Side-chain substitutions in a minibinder against a bacterial DUF4440 protein

The target was a bacterial DUF4440 domain-containing protein, possibly a single domain of it.

Target sequence: MEAVARTRDVGTEPDHELLEQLNRDYIRSVETSDVRRFDEILADDFLCSKPDGSLIDRQEFLRQTALPSMLSNLEAHDVNIRITGDFAIIHARTSYRLAGGAAGSGRYTDIWARRGGNWLAVAAHVTRC

Starting binder sequence: SISIFALNLYAYLPLNPPPDEYDSLLKYLKRKLKKAEKEGAPEEIIEFYKASIEQVEELIEEQKKQ

Co-folded model of the target and the binder:
Amino acid sequence: MEAVARTRDVGTEPDHELLEQLNRDYIRSVETSDVRRFDEILADDFLCSKPDGSLIDRQEFLRQTALPSMLSNLEAHDVNIRITGDFAIIHARTSYRLAGGAAGSGRYTDIWARRGGNWLAVAAHVTRC
Amino acid sequence: SISIFALNLYAYLPLNPPPDEYDSLLKYLKRKLKKAEKEGAPEEIIEFYKASIEQVEELIEEQKKQ
């Protein structure tokens, strides 16, 4: 019987693999307007700080995701996942092609929390470069 | 403006684009708007393209003032 006496190591390899997959799903869902996937992985209290200085909630984020995507070839680079307890931070740089053909890049910092056994996104902060 | 805050486009534009980079995007958006109007797309999609065009036009004007 080990459950109560054992210190939980939430920075294990299974959590890291889960967060890597969630990060890929997030990026793909931005590019493809995948509202259903975001509805699954965003926490109820999710907030996004956008480069224009706005702070949008979950409902508004989903509404904006449903609009036509302006991106192609969206990729994350230099992905750094830091896990402490039931809390995780993902840093990454992005590259993409805008509609009209221009190349673009950005950076994000996303906050994830384990709630009820599931990792959910609770915050995103996006900058453009 | 509320239309700027509603758009994902701003999140992905370069901070210091070459002067003509917005022109290609503007041309694309105008083509997509014309197509959406001709095909009777949902009003939200038409408004999205109109607002995106206004945002890009505002950015072009801001760039000219520098």

All structures and binding effects described here were computed rather than measured.

Step 1 made Y12L and Y49K in the starting binder, the first template. Tyr12, in helix 1, lay against target Leu71 and Tyr96 and hydrogen-bonded to the latter through its backbone; Tyr49, in helix 3, touched target Pro68. The predicted affinity conferred by the pair trailed the template's by far. No reliable bound arrangement emerged, and either substitution could have been responsible.

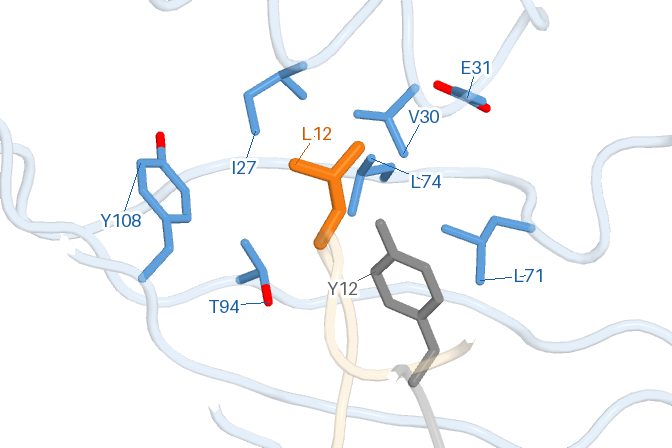
Y12L overlaid on the template's pose near target Val30 and Leu71, with the old side chain gray, the new one orange and target residues blue. Each close-up shows one of several predicted models, with close polar atoms joined by dashes; the description keeps to bonds found in a majority of the models.

Step 2 tried I45V in helix 3, where Ile45 rested on target Pro68. In summary, the prediction was a neutral change, and the template stayed. Valine still reached Pro68, so isoleucine's extra carbon appeared dispensable.

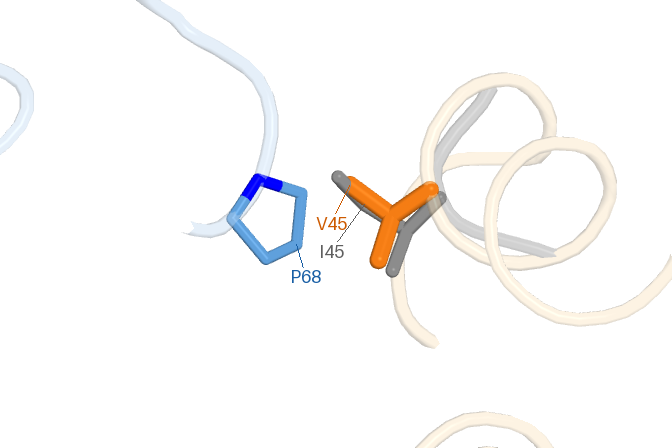
I45V beside target Pro68.

Step 3 combined E21S and L25R in helix 2, where Glu21 touched target Ala102 and Leu25 touched target Ala99. With these, the binder's modelled hold loosened greatly, and no dependable complex was found. Arginine may have suited the small nonpolar alanine poorly, but its effect could not be separated from serine's.

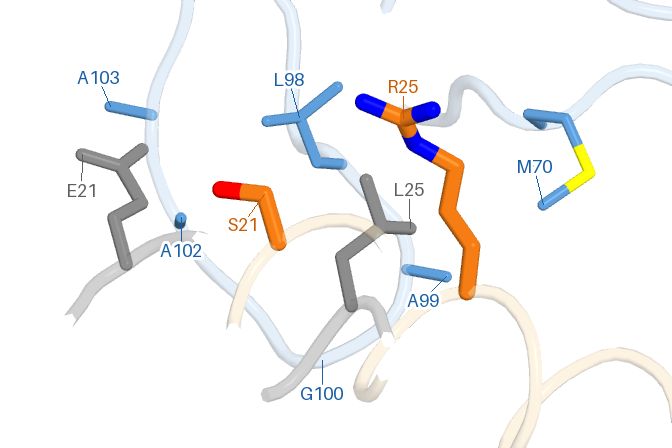
L25R and E21S near target Ala99, Gly100 and Ala102.

Step 4 made N8K and Y12F in helix 1. Asn8 hydrogen-bonded to target Lys50, while Tyr12 sat against target Leu71 and Tyr96. This variant was predicted to be a far stronger binder and became the template. Lys8 hydrogen-bonded to target Ser33 and the backbone of Gln64, Thr65, Leu67 and Pro68, and leaned on Leu67. Phe12 kept tyrosine's contacts and added target Val30, while binder Leu7 gained contact with target Asp52. Lysine's ammonium group suits exposed backbone carbonyls, and phenylalanine suits nonpolar surroundings, so either substitution could have helped.

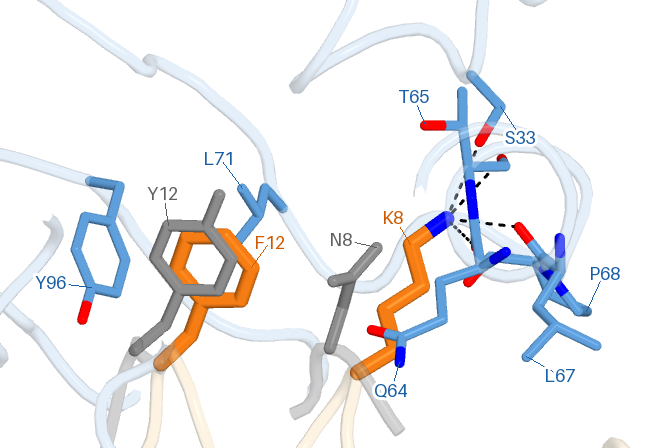
N8K and Y12F with target Ser33, Gln64, Thr65, Leu67, Pro68, Leu71 and Tyr96.

Step 5 tested F48L in helix 3, where Phe48 covered target Leu67, Pro68 and Met70. The substitution likely made the binder much looser, according to the prediction, and was dropped. The variant could not be placed with confidence. Leucine is also hydrophobic, so the ring's breadth probably mattered for spanning this loop.

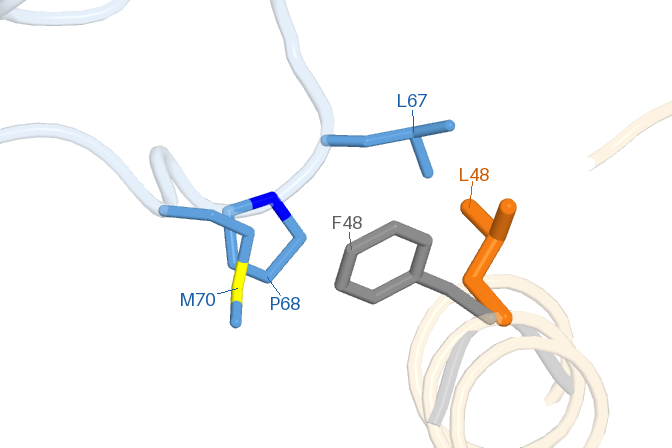
F48L overlaid on the template's pose beside target Leu67, Pro68 and Met70.

Step 6 introduced L25I in helix 2, where Leu25 met target Ala99. The computed affinity fell far short of the template's. Ile25 only grazed Ala99. Isoleucine branches closer to the backbone and favors helices less than leucine, so fit or helix stability may have suffered.

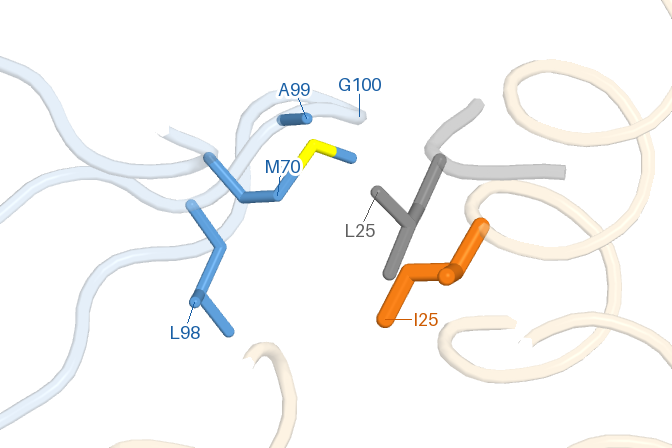
L25I near target Met70, Leu98, Ala99 and Gly100.

Step 7 made Y10N in helix 1. Tyr10 lay against target Pro51, Asp52 and Arg128, hydrogen-bonding to Arg128 through both backbone and side chain. The predicted result was a large setback. Asn10 retained the hydrogen bonds but lost the packing. Binder Leu15 also lost its backbone bond to target Cys129, although binder Leu7 reached target Gln64. Hydrogen bonding apparently could not replace the aromatic surface.

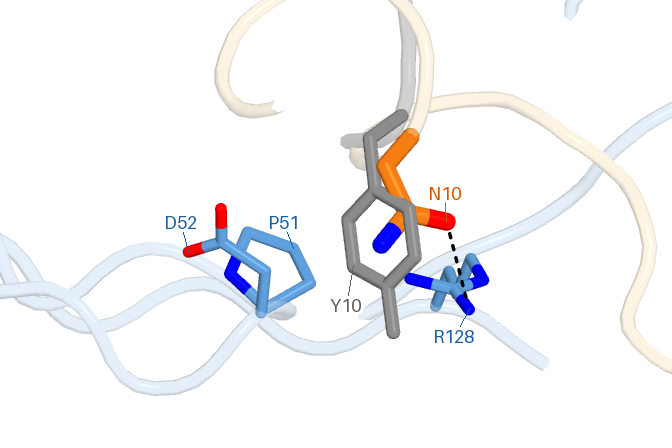
Y10N with target Pro51, Asp52 and Arg128.

Step 8 paired I4L, in the opening loop, with A11I, in helix 1. Ile4 only brushed target Arg63, and Ala11 sat against target Pro51. The expected hold loosened sharply. Leu4 still just brushed Arg63, while Ile11 made faint contact with target Lys50, Tyr96 and Arg128. The binder shifted, losing hydrogen bonds from Lys8 to the target's Pro68 backbone and from Tyr10 to target Arg128. Crowding at position 11 was a plausible cause, though A11I was not tested alone.

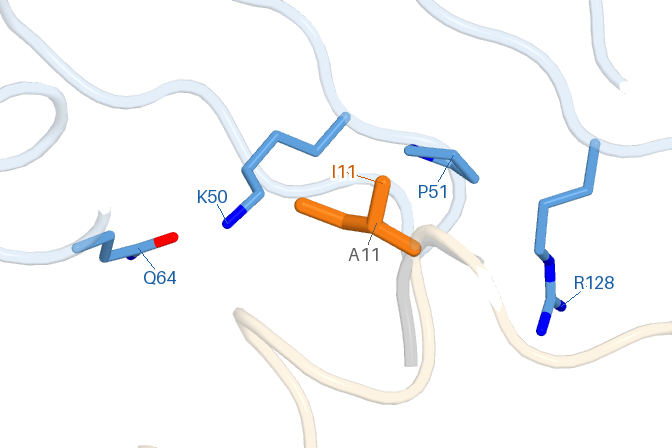
A11I among target Lys50, Pro51, Gln64 and Arg128.

Step 9 tried L7Q in helix 1, where Leu7 touched target Asp52. The variant was a stronger binder in the prediction and became the template. Gln7 kept that contact and hydrogen-bonded to target Gln64. Elsewhere, binder Ile2 reached Asp52, and the backbone of binder Pro14 bonded to target Arg128. An amide probably suited this polar patch better than leucine, whose side chain cannot form hydrogen bonds.

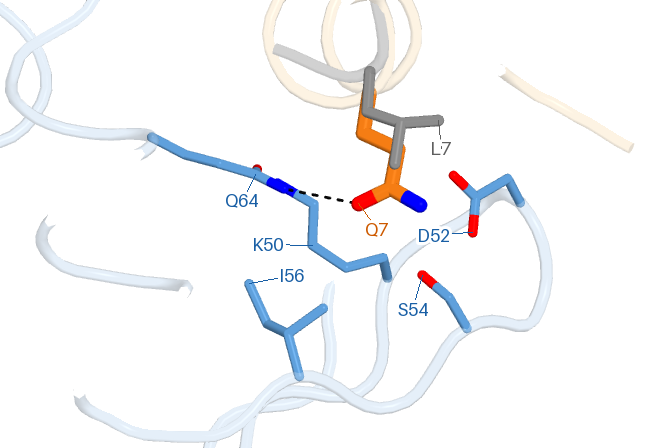
L7Q near target Asp52, Ser54 and Gln64.

Step 10 made Q55M in helix 3, where Gln55 had no persistent contact with the target. This likely made the binder tighter, by the prediction, and it was carried forward. Met55 had no lasting contact either, so the interface did not explain the gain; an effect on the binder's own fold was possible.

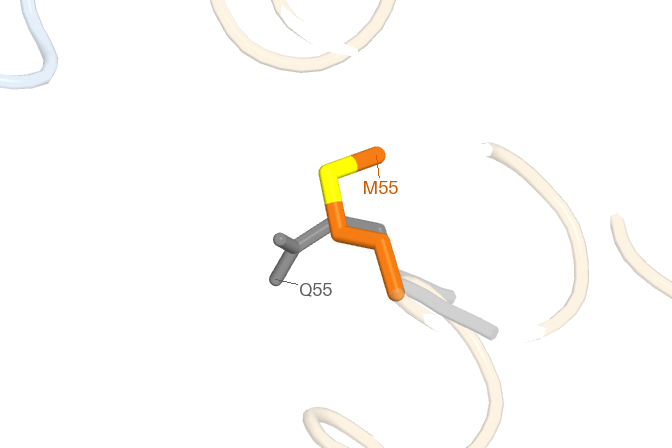
Q55M, with no target residue close enough to draw.

Step 11 combined K8D and A11V in helix 1. Lys8 bonded to target Ser33 and the backbone around Leu67, and Ala11 touched target Pro51. The predicted affinity lagged far behind the template's, with no trustworthy bound structure. Aspartate is short and negative, unable to donate lysine's hydrogen bonds, while valine again enlarged position 11. Either could have caused the loss.

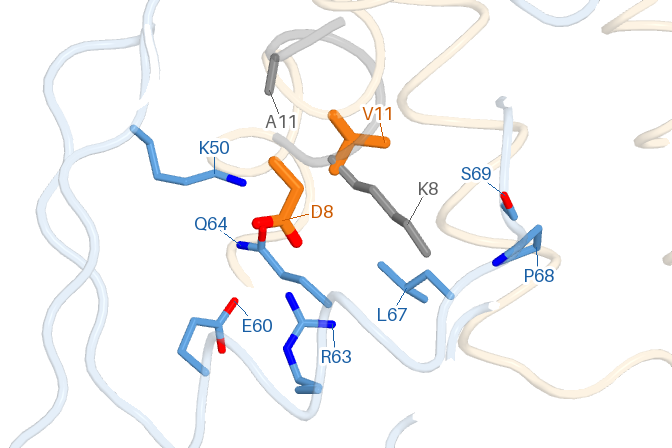
K8D and A11V overlaid on the template's pose near target Lys50, Gln64, Leu67 and Pro68.

Step 12 made Q7E in helix 1 and L29M in helix 2. Gln7 by then hydrogen-bonded to target Asp52, Ser54 and Gln64, and Leu29 touched target Met70. The computed verdict was a neutral change, and neither was kept. Glu7 still bonded to Ser54 and Gln64 but brought negative charge near target Asp52 and Glu60, while Met29 preserved the Met70 contact. Binder Lys8 gained packing against target Gln64 and lost its bond to Pro68. The retained contacts may have sufficed, or opposing effects may have cancelled.

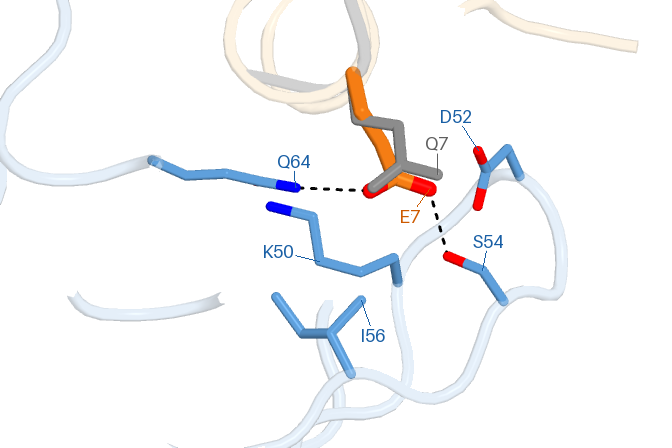
Q7E near target Asp52, Ser54 and Gln64.

Step 13 introduced I4R and P17M, both in loops. Ile4 bonded through its backbone to target Arg63, and Pro17 had no regular target contact. The modelled hold tightened, giving a new template. Arg4 kept the backbone bond, formed a salt bridge with target Glu60 and lay against Arg63 despite their like charges. Met17 lightly touched target Leu98 and Ala102. Hydrogen bonds from binder Gln7 to Asp52 and binder Pro14 to Arg128 disappeared. The salt bridge offered a likely explanation, but methionine's share was unknown.

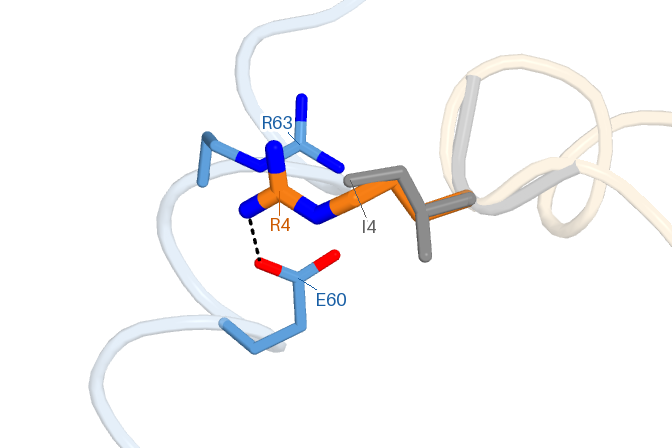
I4R with target Glu60 and Arg63.

Step 14 tested F12L in helix 1, where Phe12 contacted target Leu71 and Tyr96. The variant's predicted binding was about the same as the template's, so phenylalanine stayed. Leu12 kept those contacts and the backbone bond to Tyr96, and also reached target Met70 and Leu98. The site apparently needed hydrophobic bulk more than a ring. This pointed toward Y49K as the problem in step 1, although the template had since changed.

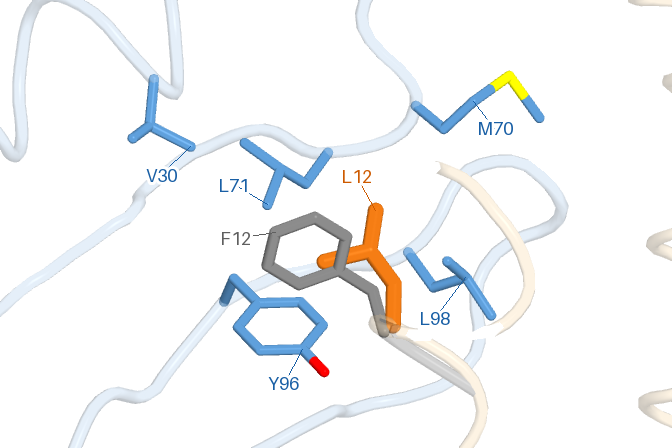
F12L among target Val30, Met70, Leu71, Tyr96 and Leu98.

Step 15 applied F48L to the current template, whose Phe48 still lay across target Leu67, Pro68 and Met70 from helix 3. The prediction again indicated a much looser binder, with no credible docked arrangement. The gains made elsewhere evidently did not compensate for losing the ring.

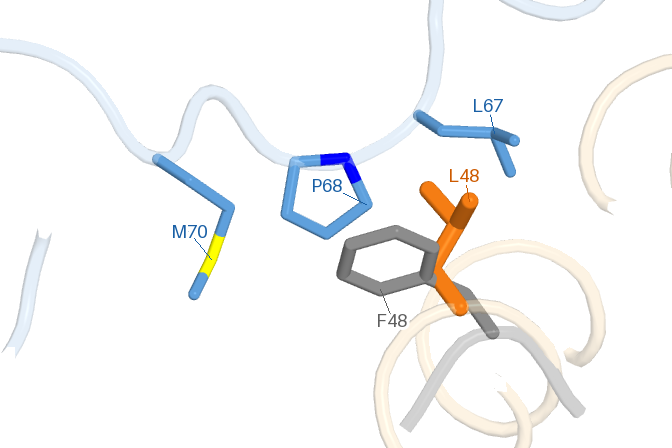
F48L overlaid on the template's pose with target Leu67, Pro68 and Met70.

Step 16 tried L9I in helix 1, where Leu9 touched target Met70. The expected affinity roughly equalled the template's, and leucine was retained. Ile9 met Met70 too, suggesting that this contact accepted either shape.

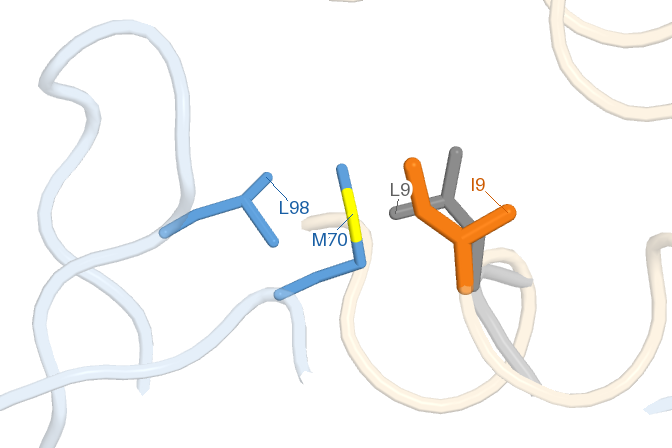
L9I near target Met70 and Leu98.

The best design was the template from step 13, carrying I4R, L7Q, N8K, Y12F, P17M and Q55M. It had a confidently modelled interface and was predicted to bind far better than the starting binder.

Final binder sequence: SISRFAQKLYAFLPLNMPPDEYDSLLKYLKRKLKKAEKEGAPEEIIEFYKASIEMVEELIEEQKKQ

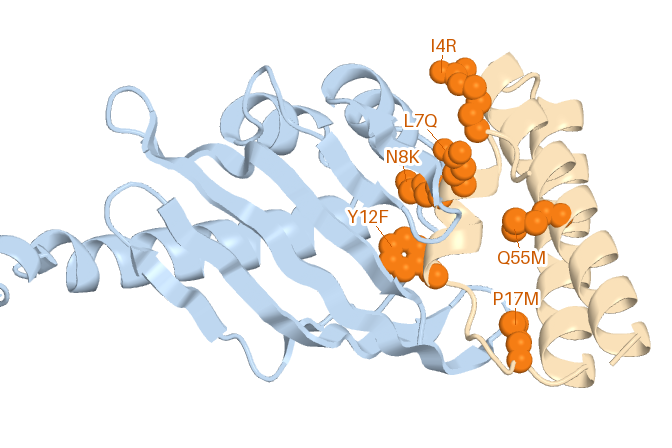
The final complex, with the target pale blue, the binder pale orange and the side chains that differ from the start as orange spheres.

Against this target, the predictions favored aromatic rings at binder position 10, against target Pro51, Asp52 and Arg128, and at position 48, across target Leu67, Pro68 and Met70. They also favored leucine at 25, although its target contact did not persist in the final model. Other nonpolar sites were more forgiving: phenylalanine or leucine at 12, leucine or isoleucine at 9, and isoleucine or valine at 45.

The favored polar residues were glutamine at binder position 7, near target Ser54 and Gln64, lysine at 8, facing the target backbone around Leu67, and arginine at 4, beside target Glu60, though the latter two were only introduced alongside other substitutions. Methionine at 55 helped for reasons the contacts left unexplained. The predictions argued against Y10N, F48L and L25I and, less certainly because the evidence came from pairs, against enlarging Ala11, making position 8 acidic, or putting positive charge at 25 or 49.